Reading side-chain changes in a nanobody against phosphopantothenoylcysteine decarboxylase

Target, phosphopantothenoylcysteine decarboxylase from Pentapetalae: MASAETAGTERGLLPTNGAPRKPRILLAASGSVAAIKFANLCHCFSEWAEVKAVATKASLHFIDRASLPRDVVLYTDEDEWSSWSKIGDSVLHIELRRWADIMIIAPLSANTLGKIAGGLCDNLLTCIVRAWDYTKPLFVAPAMNTFMWNNPFTERHLMTVDELGISLIPPVSKRLACGDYGNGAMAEPSHIYSTVRLFYESRVQAGSSNF

Starting nanobody: QVQLQESGGGLVAAGGSLRLSCAASGNTSSIRRMGWYRQAPGKERELVASINRGGVTYYADSVKGRFTISRDNAKNTVYLAMASLKPEDTAVYYCAAGVSIRIAVPGYFPESYDYWGQGTQVTVSS

The predicted pose of the binder on its target:
């Protein structure tokens, strides 16, 4: 079951075409208003990596598909249904988990967090996670209102996904329209990008520690 | 609060083996991950291995295949079994524990660890 980690070099020292392989990033959005930032996140990662995207039905309400990078394919639940017609055809969630070096769920809604923590797989995103190869990194950036963030189930579900090996990019405090601060706002796309890239580059430089 | 005490260091010939232990005391039920770092003379402290509460492990490439991290929940103790030791493994080895779930990024980063032991010396002679 162990996947070989690929740090942009899959072949010997002198590849035929001379170019190392880009990291393959699977970006996913679940149903949160923070999904308005999803296209920005795709743009950030597309400058460094090969990107494929997944969106839940609820998140599509917030995503402007026209603003996505031209090279980023966005997969939905409908695509999984339409991609299989006979025995021997590819299963989309299996193909996506095989393709990805890293998966990032941003935004991660309270609902999707609960599904993942419970092992549910009732849509494309959760099927990918249910079939995920945990030798590969899986990051989540939660996004939910303050009441959901402070709910005891959130703590319980975060503990559960941490034990699976899922890495948390913590939410931030953000000023609300009412003037108060909310504690469950998704981390900024630039912070998500820099966190994941730093992690990836640290593994490429094995044995180096700048802690 | 959590306190960490390392043991099991010492002098060993190249090719030999050691097992480090890190006993945790205090509020140990709050611990979400534990790790081993090492610091050789003139070098920066580096991650060696980590293990979370669910048993998910990470190893630095320089030790993969030779070192094994494990956890004994009944004794609140984490172990680092070190085999096929090389002179390059000579360092002070530090145990670290992380308790916060809402702040941590991957256990690779030292910011994921809130408590640190005093360190135990491992010396590998050629």
């Amino acid at each position: 079951m162990a996947s070989a980690e690929t740090a942009g070099t899959e072949r010997g020292l002198l590849p035929t075409n001379g170019a190392p392989r880009k990291p393959r990033i699977l970006l996913a959005a679940s149903g949160s208003v923070a999904a308005i930032k999803f296209a920005n996140l795709c743009h950030c990662f597309s400058e460094w990596a090969e990107v494929k995207a997944v969106a839940t039905k609820a998140s599509l309400h917030f995503i402007d598909r026209a603003s996505l990078p031209r090279d980023v394919v966005l997969y939905t639940d409908e695509d999984e249904w339409s991609s299989w017609s006979k025995i021997g055809d590819s299963v989309l969630h299996i193909e996506l988990r095989r393709w990805a070096d890293i998966m990032i769920i941003a935004p991660l809604s309270a609902n999707t967090l609960g599904k993942i923590a419970g092992g549910l797989c009732d849509n494309l995103l959760t099927c990918i996670v249910r079939a995920w190869d945990y030798t590969k990194p899986l990051f989540v950036a939660p996004a939910m209102n303050t009441f959901m963030w402070n709910n005891p189930f959130t703590e319980r579900h975060l503990m559960t996904v941490d034990e699976l090996g899922i890495s948390l990019i913590p939410p931030v405090s953000k000023r609300l329209a009412c003037g108060d601060y909310g504690n469950g706002a998704m981390a900024e796309p630039s912070h998500i990008y820099s966190t994941v890239r730093l992690f990836y580059e640290s593994r490429v430089q094995a044995g180096s520690s700048n802690f | 609060q959590v306190q960490l005490q390392e043991s099991g260091g010492g002098l060993v010939a190249a090719g030999g083996s050691l097992r480090l232990s890190c006993a945790a005391s205090g509020n140990t039920s709050s611990i979400r991950r534990m790790g081993w770092y090492r610091q050789a003379p003139g070098k920066e402290r580096e991650l060696v291995a980590s293990i979370n509460r669910g048993g998910v492990t990470y190893y630095a490439d320089s030790v993969k295949g030779r070192f094994t991290i494990s956890r004994d929940n009944a004794k609140n103790t984490v172990y680092l079994a070190m085999a096929s030791l090389k002179p390059e493994d000579t360092a002070v080895y530090y145990c670290a524990a992380g308790v916060s779930i809402r702040i941590a990024v991957p256990g690779y980063f030292p910011e994921s660890y809130d408590y640190w032991g005093q360190g135990t010396q491992v010396t590998v002679s050629s």

The target site comprises helical residues including Trp149, Leu158 to Leu164 and several from Thr195 to Gly207, a loop running from Gly165 to Pro171, and the strand residue Phe139. Both chains are numbered sequentially, without an antibody numbering scheme. All structures and outcomes here are computed from modelled complexes, and none is measured.

Each trial changes the nanobody and is compared with the incumbent, the best design so far. The first incumbent is the starting sequence, which has no reliably modelled position on the target.

Trial 1. Problem: What does Arg32→Phe + Arg33→Lys in CDR1 + Ile101→Val in CDR3 do? Solution: The combination is computed to be unfavorable and is dropped. It removes a positive charge and shortens a hydrophobic side chain, but neither design docks convincingly, so contacts cannot explain the loss.

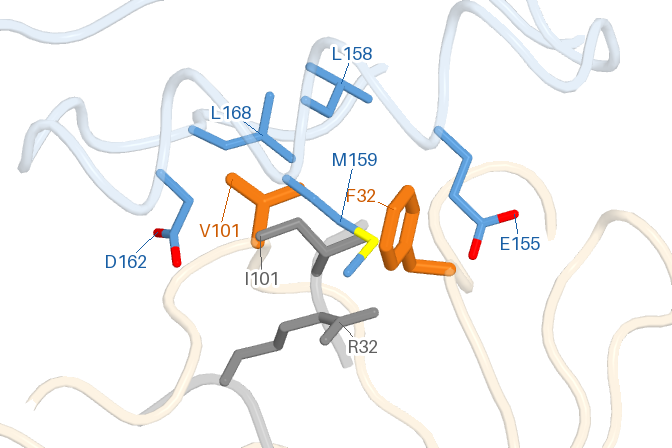
Ile101→Val and Arg32→Phe near target Leu158, Met159 and Asp162, with old side chains gray, new ones orange and target residues blue. Only one of the repeated predictions is pictured each time, with dashes for its possible hydrogen bonds; the text goes by what most predictions agree on, which may be fewer bonds.

Trial 2. Problem: How does Phe109→Val in CDR3 fare? Solution: Predicted binding is about the same, and the incumbent stays. The smaller valine only grazes target Ser202, while the phenylalanine has no dependable placement for comparison.

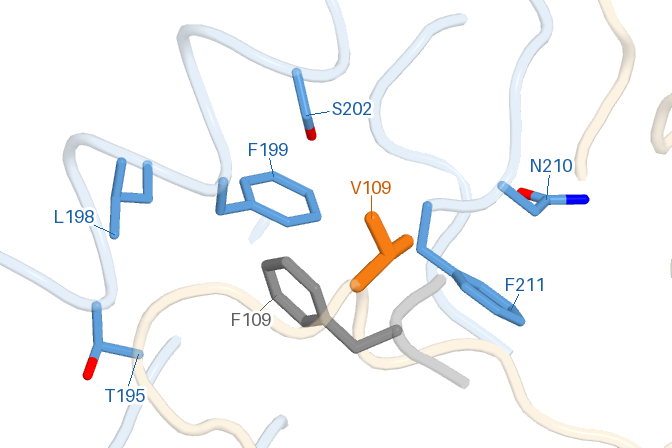
Phe109→Val near target Leu198, Phe199 and Ser202.

Trial 3. Problem: What follows from Asn52→Thr in CDR2? Solution: The variant comes out about level in the prediction and is not kept. One small polar residue replaces another, and the placement remains uncertain with either.

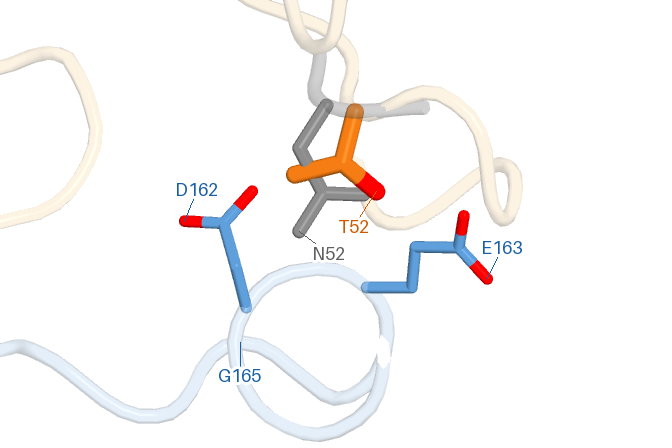
Asn52→Thr near target Asp162, Glu163 and Gly165.

Trial 4. Problem: What is the effect of Arg102→Phe in CDR3? Solution: It is predicted to improve binding greatly, and the variant becomes the incumbent. The nanobody now takes a defined position, with Phe102 against target Trp149, Leu168, Pro170 and Pro171. These largely nonpolar neighbors suit an aromatic ring and offer no counter-charge to arginine, which probably explains why this one change anchors the complex.

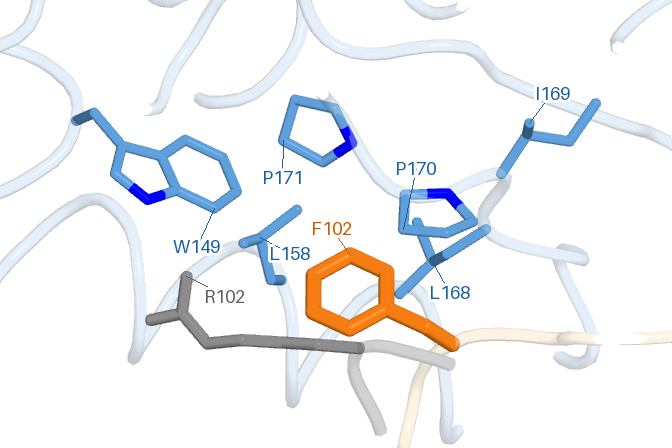
Arg102→Phe near target Trp149, Leu168, Pro170 and Pro171, with the earlier binder overlaid on the new pose.

Trial 5. Problem: How does Arg32→Pro + Asn52→Ser + Phe102→Leu, one change in each CDR, compare? Solution: It falls far behind in the prediction and is discarded. In the incumbent, Arg32 forms salt bridges with target Asp162 and Glu163 and hydrogen-bonds to the Met159 backbone, while Asn52 hydrogen-bonds to the backbone of both acidic residues. The variant alters these and the aromatic anchor together, so its loss of a defined position cannot be assigned to one change.

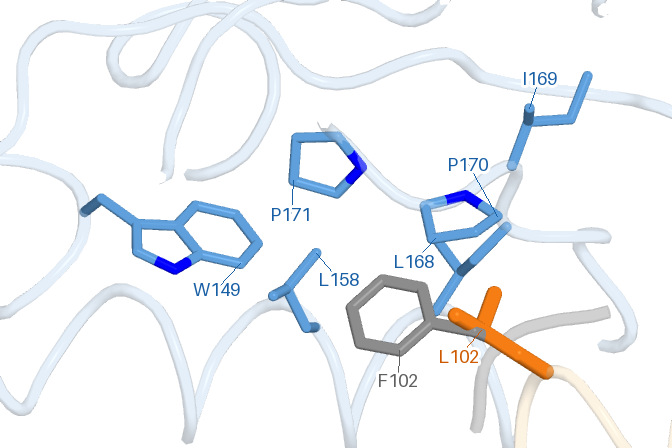
Phe102→Leu near target Trp149, Leu168 and Pro170, with the variant overlaid on the earlier design's pose.

Trial 6. Problem: What does Gly54→Arg in CDR2 do? Solution: The variant is predicted to bind much more weakly and is rejected. Gly54 just brushes target Glu163, which might seem to invite a positive charge, yet reliable docking disappears. The loop may need glycine's small size or backbone freedom.

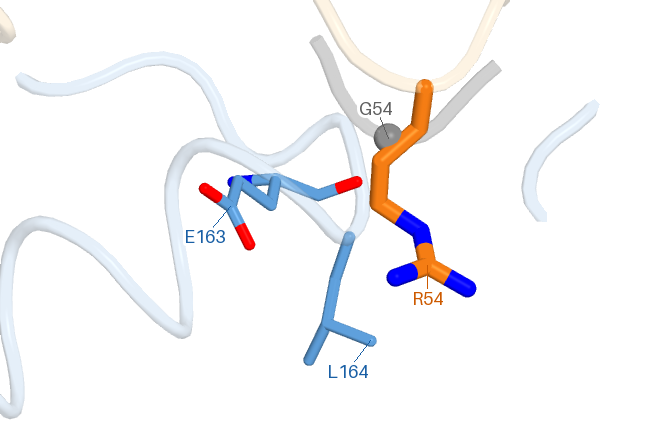
Gly54→Arg near target Glu163 and Leu164.

Trial 7. Problem: What happens with Ile101→Trp in CDR3? Solution: The change is computed to be strongly unfavorable, so the incumbent stays. Ile101 nestles against target Leu158, Asp162 and Leu168, whereas the tryptophan variant finds no settled position. The large ring system probably does not fit the space by the two leucines.

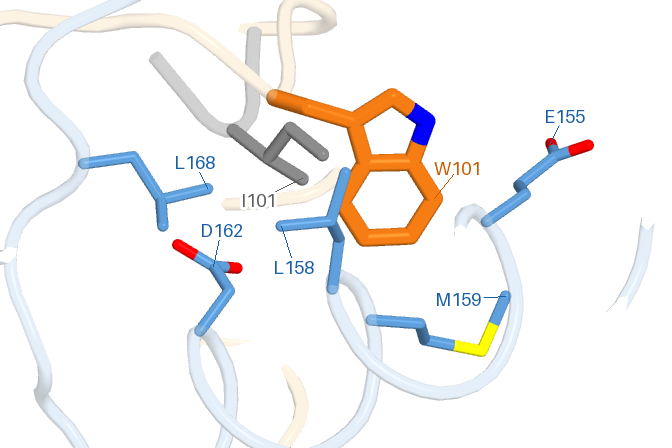
Ile101→Trp near target Leu158, Asp162 and Leu168.

Trial 8. Problem: How does Ile101→Lys fare at the same position? Solution: It is predicted to impair binding severely and is not kept. Lysine reaches the same three target residues and adds a salt bridge with target Glu155. That bridge apparently fails to repay putting a flexible, charged chain beside leucines. Together with trial 7, this suggests a need for compact hydrophobic shape.

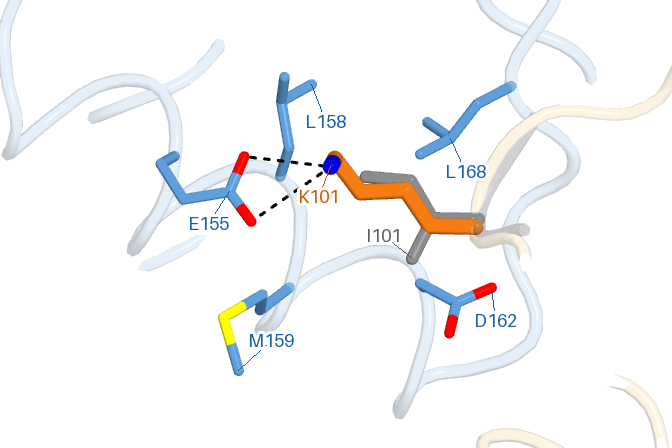
Ile101→Lys near target Glu155, Leu158 and Leu168.

Trial 9. Problem: What results from Arg32→Tyr + Arg53→Ile + Ile101→Val across the three CDRs? Solution: The variant comes out far behind in the prediction and is dropped. It gives up the charges through which Arg32 pairs with target Asp162 and Glu163, and Arg53 with Glu163, and it trims the side chain beside target Leu158. No trustworthy placement remains, and the three effects cannot be separated.

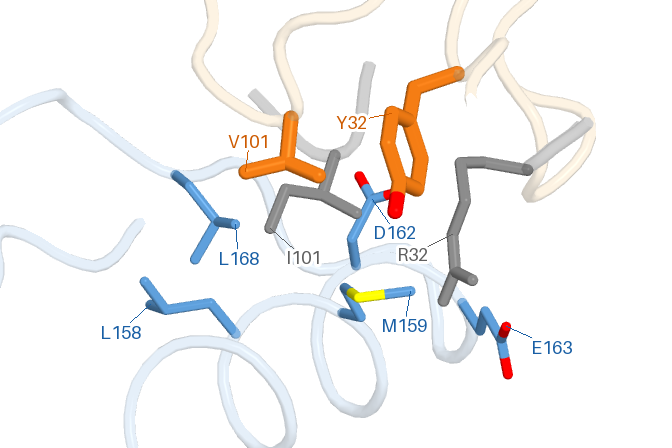
Ile101→Val and Arg32→Tyr near target Leu158, Asp162 and Glu163.

Trial 10. Problem: What about Gly54→Ala + Val56→Ile in CDR2 + Ile101→Asn in CDR3? Solution: Much weaker binding is predicted, and the incumbent stands. Val56 rests against target Leu164 and Gly165 before the changes; afterward, docking is uncertain. A polar amide beside the target's leucines is one plausible cause, but added bulk in CDR2 could also contribute.

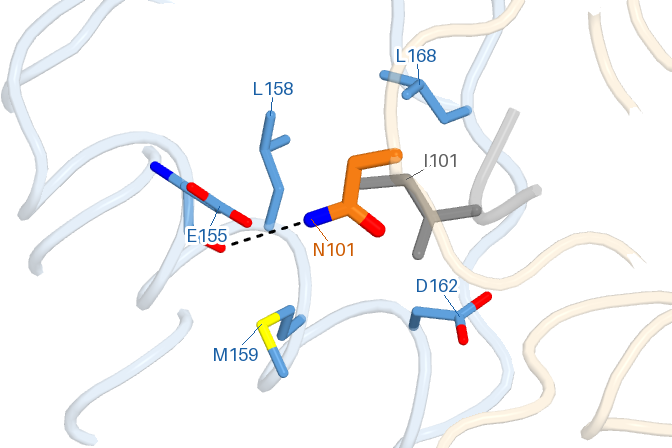
Ile101→Asn near target Leu158, Asp162 and Leu168.

Trial 11. Problem: How does Arg32→Lys + Tyr58→Phe + Phe102→Leu, again one change per CDR, perform? Solution: The set is computed to be highly unfavorable and is discarded. Each swap looks conservative, yet the complex loses its defined arrangement. Lysine lacks arginine's branched hydrogen-bonding group, Tyr58 loses its hydroxyl where it lay against target Arg203, and leucine offers no flat ring to target Trp149. Any of these could matter.

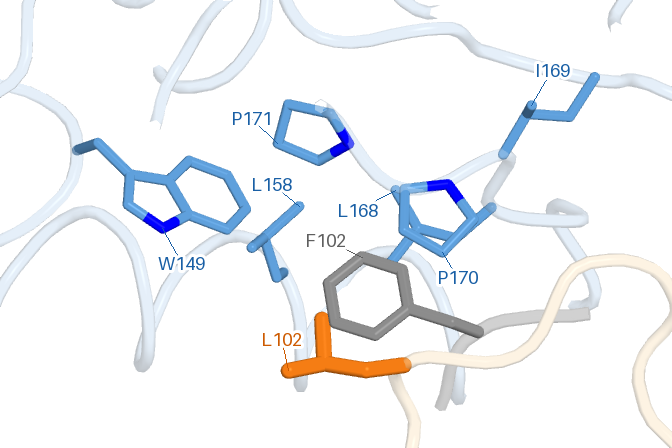
Phe102→Leu near target Trp149, Pro170 and Pro171.

Trial 12. Problem: What does Arg32→Pro in CDR1 + Ile101→Tyr + Phe102→Ile in CDR3 do? Solution: It is predicted to impair binding greatly and is rejected. Docking becomes unreliable. Moving the aromatic ring one position earlier may mismatch both the target's Leu158 and Trp149 patches, though losing Arg32's salt bridges could suffice.

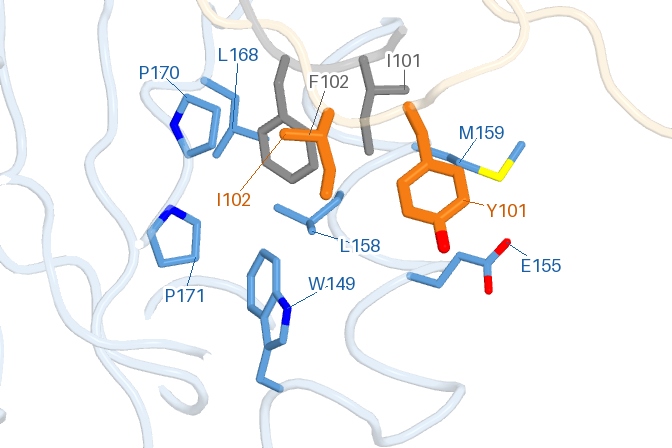
Phe102→Ile and Ile101→Tyr near target Trp149, Leu158 and Leu168.

Trial 13. Problem: What follows from Arg32→Gln in CDR1 + Pro106→Ser + Gly107→Ser in CDR3? Solution: The variant trails far behind in the prediction and is not kept. Gln32 only skims target Met159 and Asp162, without arginine's salt bridges or hydrogen bond. Ser106 retains proline's contact with target Phe199 but not Leu198, and position 107 loses a faint touch on Phe199. Nanobody Val105 now meets Leu198, while nanobody Tyr108 leaves target Arg203. Both polar and nonpolar losses may contribute.

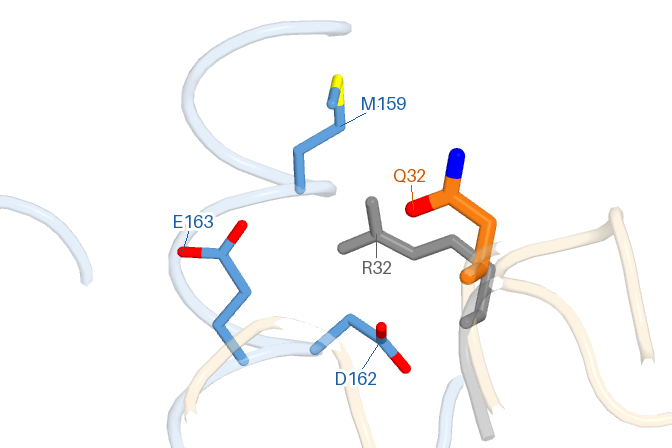
Arg32→Gln near target Met159, Asp162 and Glu163.

Trial 14. Problem: How does Arg53→Val in CDR2 + Ala104→Ser + Val105→Ser in CDR3 compare? Solution: The variant is predicted to bind more tightly and becomes the incumbent. Val53 still leans on target Glu163 without arginine's salt bridge, so that bridge appears dispensable. Ser104, like alanine, makes no lasting contact, and Ser105 gains only a light touch on target Thr195. Serines may suit exposed loop positions, but the contacts do not explain the gain or single out a change.

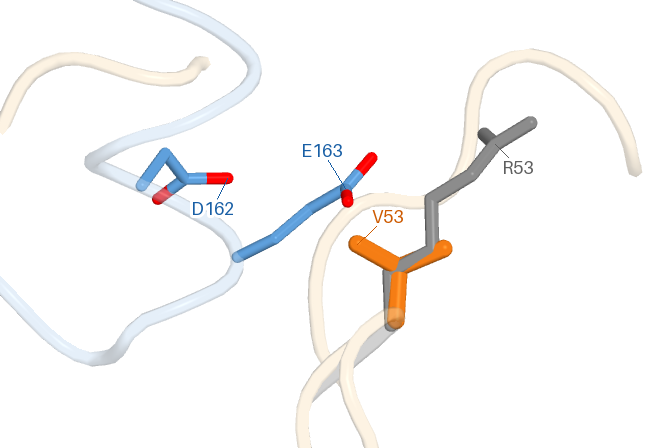
Arg53→Val near target Asp162 and Glu163.

Trial 15. Problem: What does Arg32→Gln in CDR1 do alone? Solution: It is computed to be very unfavorable, and the incumbent stays. Neutral glutamine cannot reproduce the salt bridges to target Asp162 and Glu163, and the model no longer settles on a position. This isolated change suggests that losing Arg32 also contributed to the earlier setbacks involving it.

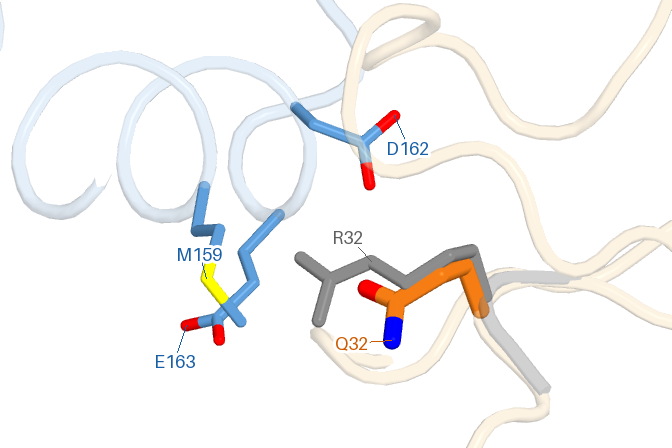
Arg32→Gln near target Met159, Asp162 and Glu163, with the variant overlaid on the earlier design's pose.

Trial 16. Problem: What is the effect of Ile103→Lys in CDR3? Solution: The variant is predicted to bind far more weakly and is dropped. Ile103 lies against target Phe139 and Ile169 and forms a backbone-to-backbone hydrogen bond with target Leu168. Lysine loses all this and merely brushes Leu168 and Pro170, probably because the hydrophobic patch disfavors its charge. The nanobody shifts: its Ile101 and Phe102 gain contacts with target Met159 and Leu158, respectively, while its Phe109 leaves target Ser202.

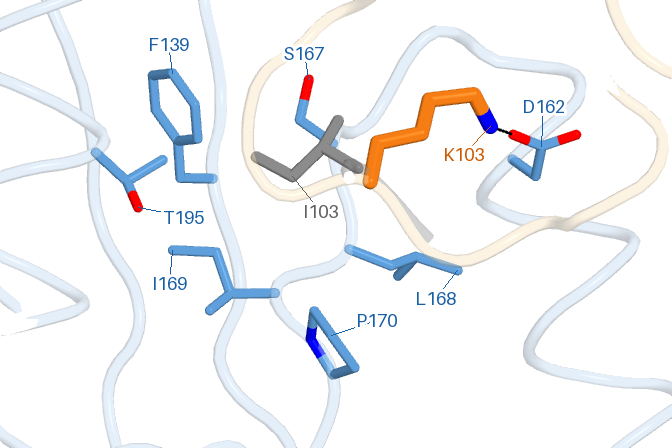
Ile103→Lys near target Phe139, Leu168 and Ile169.

Trial 17. Problem: How does Gly107→Ser in CDR3 fare alone? Solution: The change is computed to be roughly neutral and is not adopted. The nanobody shifts, but neither residue holds a steady contact with the target. This hints that the other changes caused the loss in trial 13, although the incumbent differs.

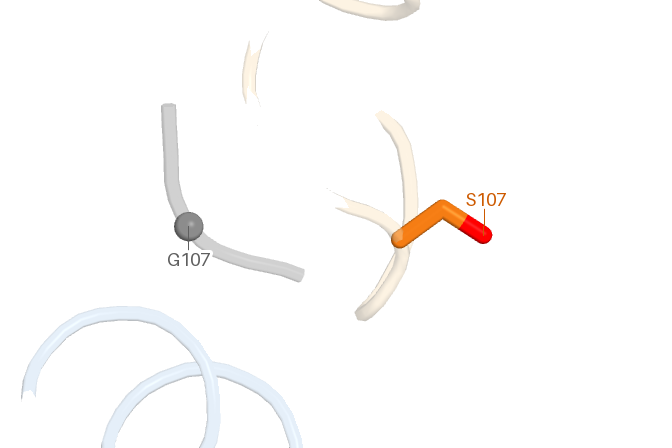
Gly107→Ser, with the earlier binder overlaid on the new pose and no target residue close enough to draw.

The best design is the trial 14 variant, carrying Arg53→Val + Arg102→Phe + Ala104→Ser + Val105→Ser. It comes out far ahead of the start in the prediction, with a moderately confident interface.

Final nanobody: QVQLQESGGGLVAAGGSLRLSCAASGNTSSIRRMGWYRQAPGKERELVASINVGGVTYYADSVKGRFTISRDNAKNTVYLAMASLKPEDTAVYYCAAGVSIFISSPGYFPESYDYWGQGTQVTVSS

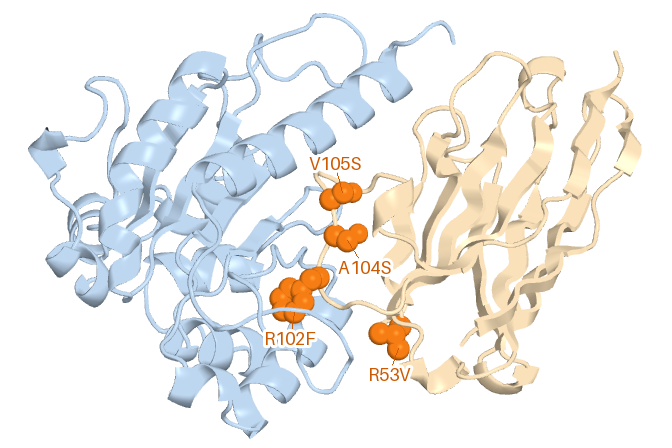
The whole final complex, with the target pale blue, the binder pale orange and side chains that differ from the start as orange spheres.

For this target, the predictions favor a hydrophobic CDR3 core: compact Ile101 by target Leu158 and Leu168, aromatic Phe102 against target Trp149, Pro170 and Pro171, and Ile103 against target Phe139 and Ile169. They also favor Arg32 facing target Asp162 and Glu163, where nanobody Arg33 adds a salt bridge to Asp162 and nanobody Asn52 supplies hydrogen bonds to the backbone. Less directly tested support comes from nanobody Val56, Tyr58, Pro106, Tyr108 and Phe109, the last three lying along the target helix from Thr195 to Ser202.

Nanobody positions 53, 104, 105 and 107 appear more tolerant. The predictions argue against positive charge at 101 to 103, tryptophan at 101, arginine in place of Gly54, and giving up Arg32. An added salt bridge does not by itself mean better predicted binding.